Redesigning a minibinder for a Marinobacter chemoreceptor zinc-binding protein

Our target was the chemoreceptor zinc-binding domain-containing protein from Marinobacter.

Target sequence: MTQKTNIIQELRSAKQGHVRWVRYASALIEGLEMLKDHVPVLGTDCKFGKWYYGPGQALNSLPSYRKIEQPHIDLHDTYLKIFKLLFDEDSNASGGLLSRLLGKKKSKDANIEQARTLFQELDALSKVILKHLDALEAEVIALDDAQLDKLYYVPS

Starting binder sequence: SRRRRYRRRRRRFLRRLRRRGNDRGVRQLLLIEELFDEDDEEEFDDAEATFNRLYFRYMGRYPDDQ

Here is the predicted structure of the unmutated complex.
């Protein structure tokens, strides 16, 4: 297995991790809250982020690598808003019992609808990330042996 | 056999949710089927675990092997 093949496999594995993360986020919104632990809030904690800020940094000289960071940050910022809508329950502390129960049900339904709207933004950001990942893979494929060696050269 | 057992449990649970008129449970169960690739081992493990927890939510116990 060549060094180029290993790089491509790691990139593809990170891409698959991102796709799974998005699928689980979608399922959370639809009420499968048991998947919460599969959807890390921090971009440094998800499988893709661990690659991007770890071994993926070897690719930082390739044009598409840096294009990924801002959409990935924005995606996790959007998810944080969704996470708060789904799991943050502070707004109903006052009022009578019946009023609070009716307001809580209506507020929860509105929060889910807002989470669905935010998920459309998250999905659009995911598509941008995937586009740049596909471009990055093509850039790796196009490297010759000298260019591959240069990626891992550490000047003394 | 593991996938066949899972699919049998899923069909039985779907019928029970429909009989009870639990539309939310039906949507959630069908979502599990749609979102996970059952041919991928890691995704199948996640689908089965998610199914078992959804089953527990509505039934109060985990599904049998029967």
């Amino acid at each position: 297995m060549t060094q180029k093949t290993n790089i491509i496999q790691e990139l593809r594995s990170a891409k698959q991790g991102h796709v799974r993360w998005v699928r689980y986020a979608s399922a959370l919104i639809e009420g499968l809250e048991m998947l919460k632990d599969h959807v890390p809030v921090l971009g440094t904690d998800c499988k893709f982020g661990k690659w991007y800020y770890g071994p993926g940094q070897a690719l930082n000289s390739l044009p598409s690598y840096r294009k990924i960071e801002q959409p990935h940050i924005d995606l996790h910022d959007t998810y944080l808003k969704i996470f708060k809508l789904l799991f943050d329950e502070d707004s109903n502390a006052s009022g009578g019992l019946l009023s609070r129960l009716l307001g809580k049900k209506k507020s929860k339904d509105a929060n889910i609808e807002q989470a669905r709207t935010l998920f459309q933004e998250l999905d659009a950001l995911s598509k941008v990330i995937l586009k740049h990942l596909d471009a990055l893979e093509a850039e790796v494929i196009a490297l010759d042996d000298a260019q591959l060696d240069k990626l891992y050269y550490v000047p003394s | 056999s593991r996938r066949r057992r899972y699919r049998r449990r899923r069909r039985r649970f779907l019928r029970r949710l429909r009989r009870r008129g639990n539309d939310r449970g039906v949507r959630q169960l069908l979502l599990i089927e749609e979102l996970f690739d059952e041919d991928d081992e890691e995704e199948f493990d996640d689908a089965e675990a998610t199914f078992n927890r959804l089953y527990f939510r509505y039934m109060g116990r985990y599904p049998d092997d029967q």

The structures and binding effects here were all predicted by a model, so experiments might tell a different story.

We began with Q28I in the binder's second helix, and the predicted verdict for binding was essentially no change. Q28 had hydrogen-bonded to the backbone of target E30 and rested against target L32. Isoleucine kept the L32 contact, but its side chain could not make the hydrogen bond, and some contacts elsewhere also slipped away. That bond seemed dispensable, and we kept the starting design.

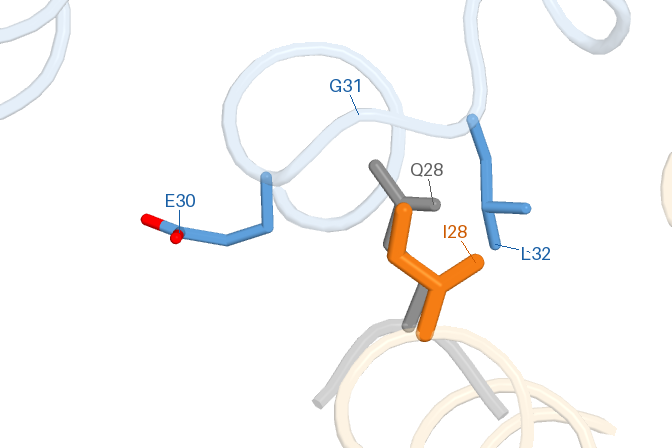
Q28I beside target E30, G31 and L32, with the old side chain in gray, the new one in orange and target residues in blue. Only one of the repeated predictions is pictured each time, with dashes for its possible hydrogen bonds; the text goes by what most predictions agree on, which may be fewer bonds.

Next the binder was changed by R53S, in its third helix, and what followed was no net effect on modelled binding. Arginine had lain against target M34, and the much smaller serine still reached it, while binder D46 picked up a hydrogen bond to target H38. Apparently M34 needed neither arginine's length nor its charge. The change was not retained.

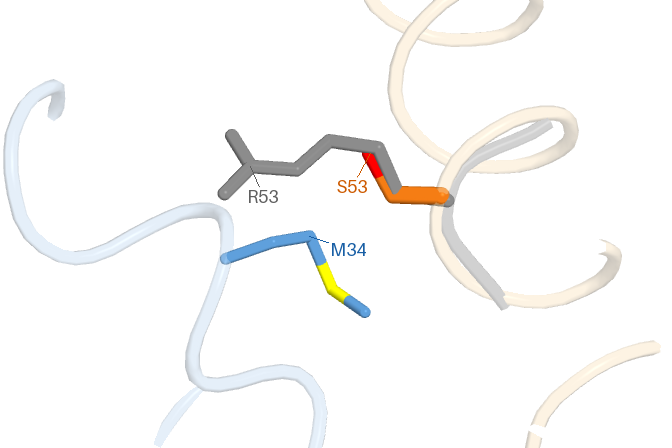
R53S next to target M34.

Then came D46Y+R53I, both in the third helix: predicted binding deteriorated sharply against the best design so far. Binder D46 had leaned on target Y24 and hydrogen-bonded to it, and R53 had touched target M34. The variant could not be placed reliably on the target. A bulky tyrosine may have been a poor substitute for a small hydrogen-bond acceptor, but this step could not separate the two changes, and both were dropped.

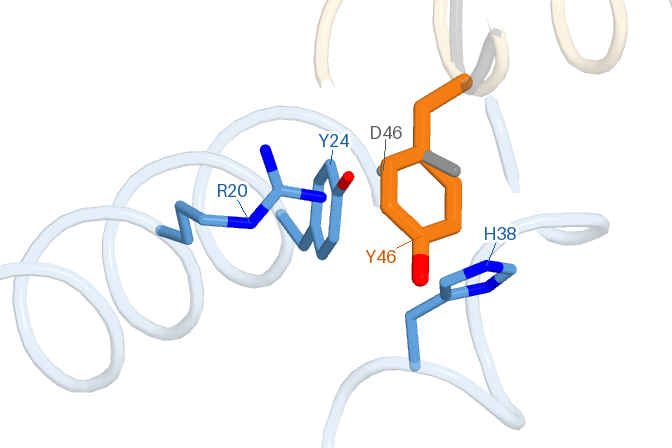
D46Y laid onto the earlier design's pose, with target R20, Y24 and H38.

With R20S engineered into the binder's first helix, the target was predicted to find it much the same partner. Neither arginine nor serine made a lasting contact from there, which probably explained the indifference. The hydrogen bond from binder D46 to target H38 appeared again without evident benefit, and the starting design stayed.

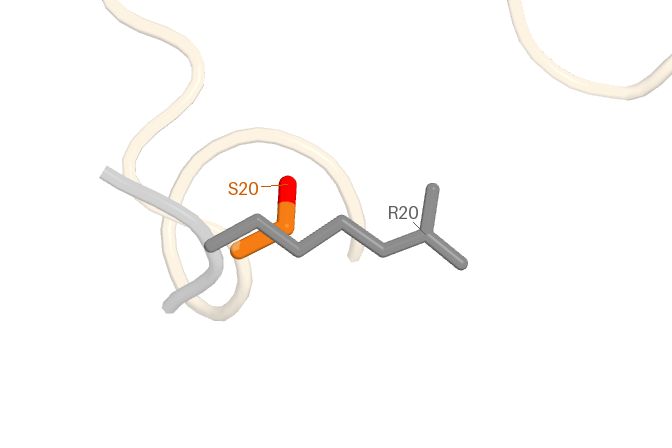
The binder's R20S, with no target residue near enough to draw.

The binder was then altered by R53N, and its computed grip stayed about as it was. Asparagine sat against target M34, as arginine and serine had, and binder D46 again reached target H38. With such different side chains doing equally well, position 53 looked permissive. We carried nothing forward.

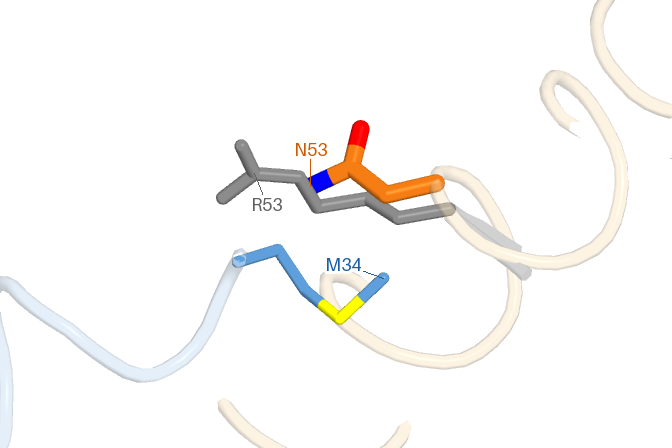
R53N alongside target M34.

The F36L variant's engagement with the target was expected to remain steady. From the loop after the binder's second helix, phenylalanine had pressed against target Y24, and leucine did likewise, although binder I32 lost touch with target L32 and binder T50 with target L35. A hydrophobic side chain seemed sufficient here, even without an aromatic ring. F36 stayed.

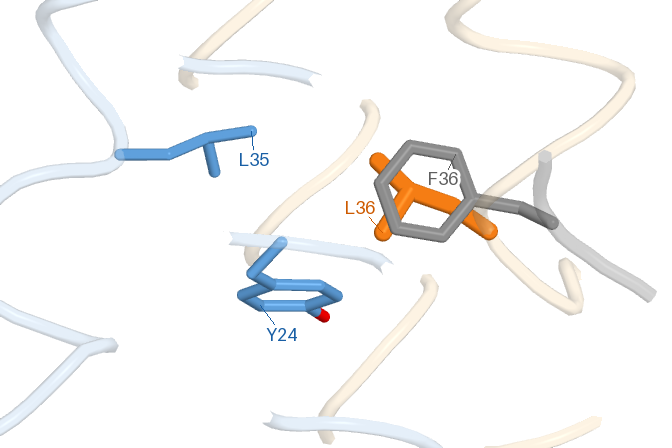
F36L with target Y24 and L35.

When E33R was introduced into the binder's second helix, the modelled verdict was no real change. This reversed a charge, yet neither side chain had a stable contact with the target, and no other contact shifted. The target appeared insensitive to charge at this spot, and we continued from the starting design.

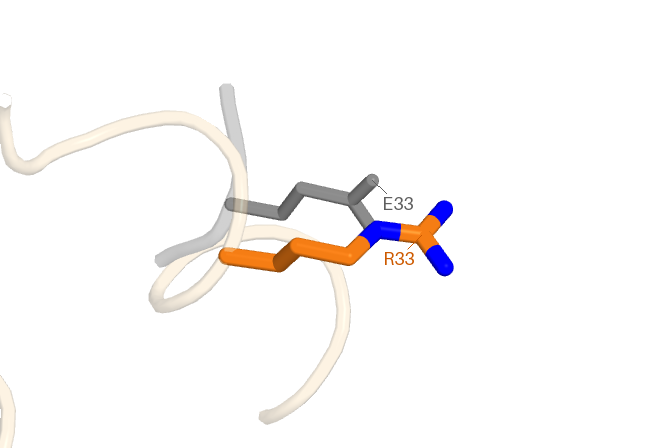
The binder's E33R, with no target residue close enough to show.

The next change was Q28Y, and what followed was a large impairment in predicted binding. Where glutamine had fitted against target L32 and the backbone of E30, tyrosine left the binder without a dependable placement. Isoleucine had already given up the hydrogen bond at no clear cost, so the likelier problem was fitting a large, rigid ring so close to the target's backbone. We discarded it.

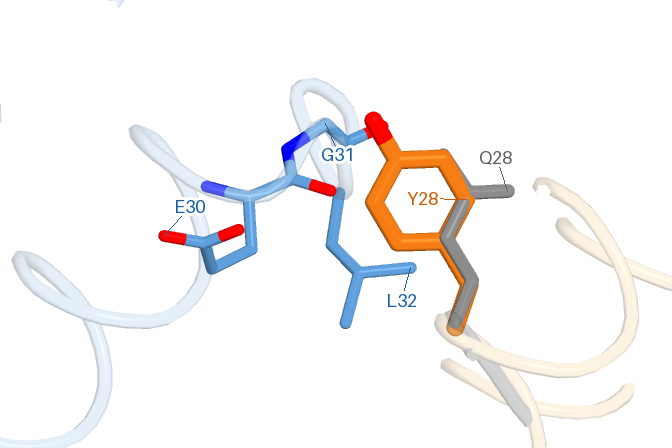
Q28Y laid onto the earlier design's pose, near target E30, G31 and L32.

On to T50L, in the third helix: modelled binding deteriorated relative to the best design so far. Threonine had nestled against target M34 and L35. Leucine might seem a natural match for those greasy neighbours, but the variant's position on the target became uncertain. Perhaps there was too little room for a longer side chain. T50 was kept.

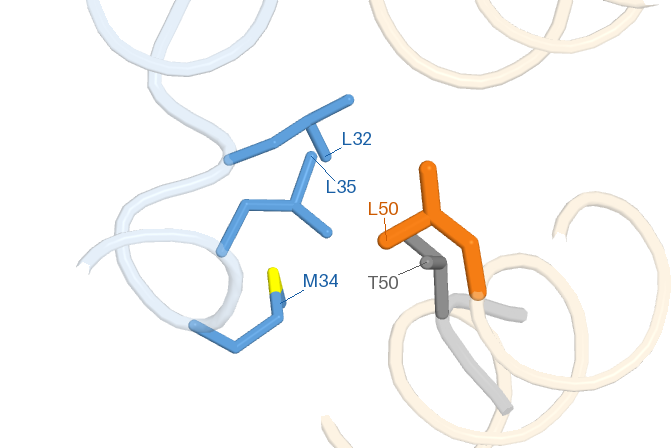
T50L among target L32, M34 and L35.

With L35I built into the binder's second helix, the target was predicted to find it a tighter partner. Leucine had rested on target A27. Isoleucine preserved that contact, and its backbone now hydrogen-bonded to target R23. Elsewhere, binder D46 gained the bond to target H38, while binder T50 parted from target L35. Isoleucine is as large as leucine but branches nearer the backbone, and that shape may have let the helix settle more favorably. This became the best design so far.

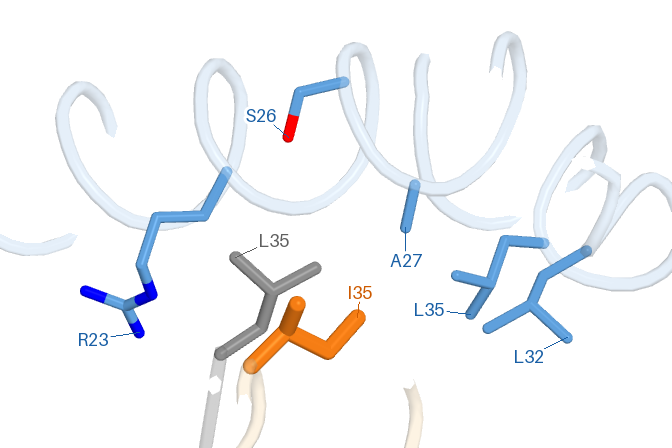
The binder's L35I with target R23, S26, A27, L32 and L35.

That binder was then altered by F36Y, and its predicted grip was greatly loosened. F36 had been lying against target Y24 and L35, and with tyrosine no trustworthy bound arrangement emerged. Notice that the only addition was a hydroxyl group. Since leucine had been tolerated earlier, this patch plausibly accepted nonpolar side chains but lacked the room or a hydrogen-bond partner for a polar tip. We went back to L35I alone.

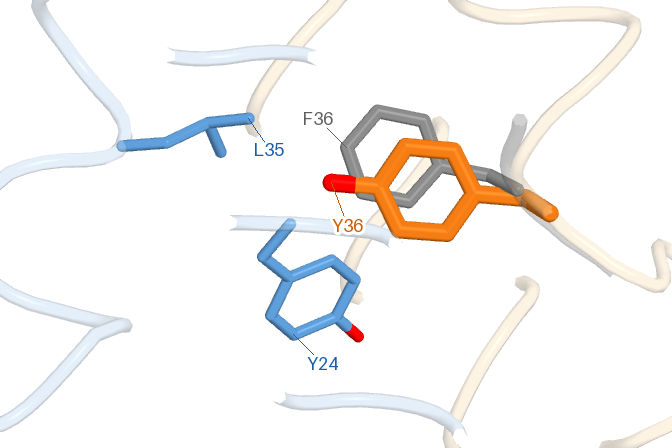
F36Y beside target Y24 and L35.

The D40E+R57I variant's engagement with the target faded badly in the prediction. Binder D40, in the loop before the third helix, had only grazed target R20, while R57, in that helix, had formed a salt bridge with target E33. One change lengthened an acid and the other replaced a flexible, charged side chain with a branched, hydrophobic one. The resulting complex was too uncertain to show which mattered, and neither was kept.

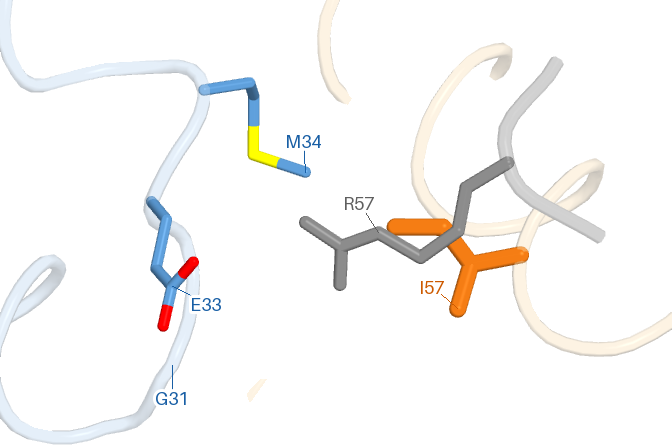
R57I near target G31, E33 and M34.

When D46V+R53L was introduced, the computed verdict was severe impairment. Binder D46 had been resting on target Y24 and hydrogen-bonding to both Y24 and H38, with binder R53 against target M34. The variant's own contacts could not be read with confidence. Valine cannot make those side-chain hydrogen bonds, so suspicion fell on the loss of D46. However, both steps that removed it also made position 53 hydrophobic, leaving the cause unresolved. We set the pair aside.

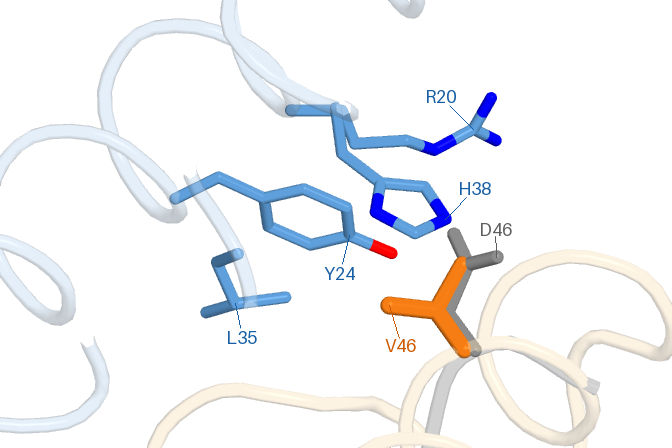
D46V laid onto the earlier design's pose, with target R20, Y24, L35 and H38.

The binder was next changed by T50W, and a steep fall in predicted binding followed. Threonine had been touching target M34, whereas the tryptophan variant found no convincing seat on the target. Together with the leucine result, this suggested a cramped site suited to a small residue. The L35I design remained our best.

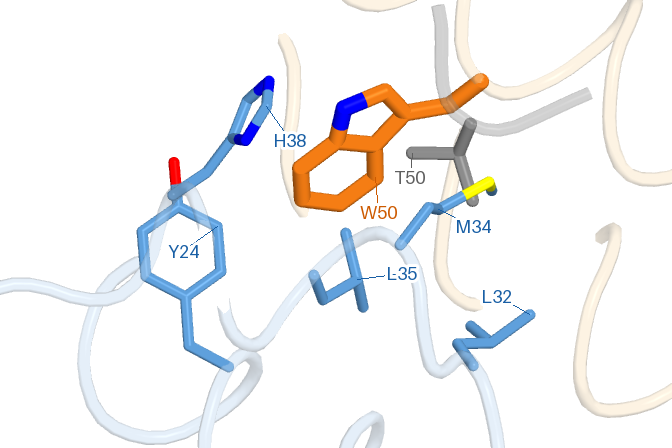
T50W among target Y24, L32, M34, L35 and H38.

Then R57Q: modelled binding improved over the best design so far. Arginine's salt bridge to target E33 disappeared, and glutamine merely brushed target M34, while binder Q28 gained a hydrogen bond to the backbone of target G31. A shorter, neutral side chain may have let the binder sit better against this stretch, though the contacts explained the gain only in part. It also meant that losing the salt bridge was unlikely by itself to explain D40E+R57I. We carried R57Q forward with L35I.

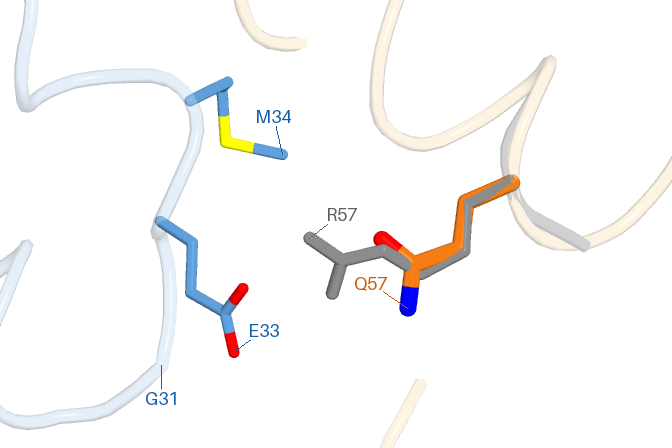
R57Q with target G31, E33 and M34.

With R27K+R53E engineered into that design, the target was expected to find it a tighter partner. R27, in the binder's second helix, had skimmed target E30, and lysine made no persistent contact. Glutamate at 53 lay against target M34 as arginine had, and binder D46 lost its bond to target H38. These contacts did not explain the gain. Less positive charge may have suited a target surface bearing several basic residues, but neither change was tested alone. Both were kept.

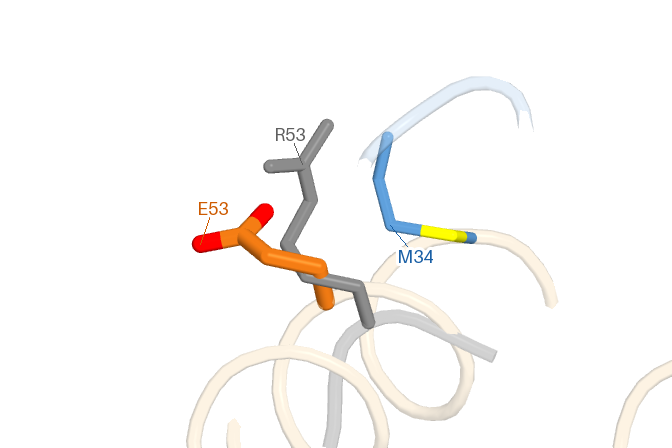
R53E against target M34.

The best design overall therefore carried R27K+L35I+R53E+R57Q. It was predicted to bind far better than the start, and its interface was modelled with confidence.

Final binder sequence: SRRRRYRRRRRRFLRRLRRRGNDRGVKQLLLIEEIFDEDDEEEFDDAEATFNELYFQYMGRYPDDQ

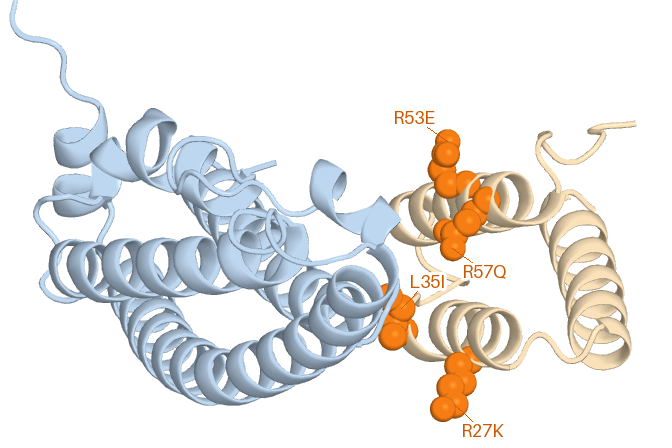
The whole final complex, with the target in pale blue, the binder in pale orange and the side chains of R27K+L35I+R53E+R57Q as orange spheres.

So what did this target want? The predictions favored a hydrophobic core supplied by the binder's second helix and the following loop, where L31, I32, I35 and F36 together covered target Y24, A27, L32 and L35. Isoleucine was preferred to leucine at binder position 35, phenylalanine or leucine served at 36, and glutamine or isoleucine at 28.

Around that core, the final model matched acids with bases. Binder D40, E42 and E43 formed salt bridges with target R20, and E43 also with target R23, while binder R24 paired with target E33 despite lying near the like-charged target K108. None of those pairings was tested in isolation. Binder D46 hydrogen-bonded to target Y24, and binder T50, E53 and L54 gathered around target M34. Along this third helix, the predictions favored keeping aspartate at 46 and a small side chain at 50, allowed varied polar residues at 53, and preferred glutamine to arginine at 57.

They argued against tyrosine at binder positions 28 and 36, against extra bulk at 50 and, less certainly because the changes came in pairs, against hydrophobic replacements at 46, 53 and 57. Overall, they favored a closely fitted hydrophobic core with polar side chains around its edge.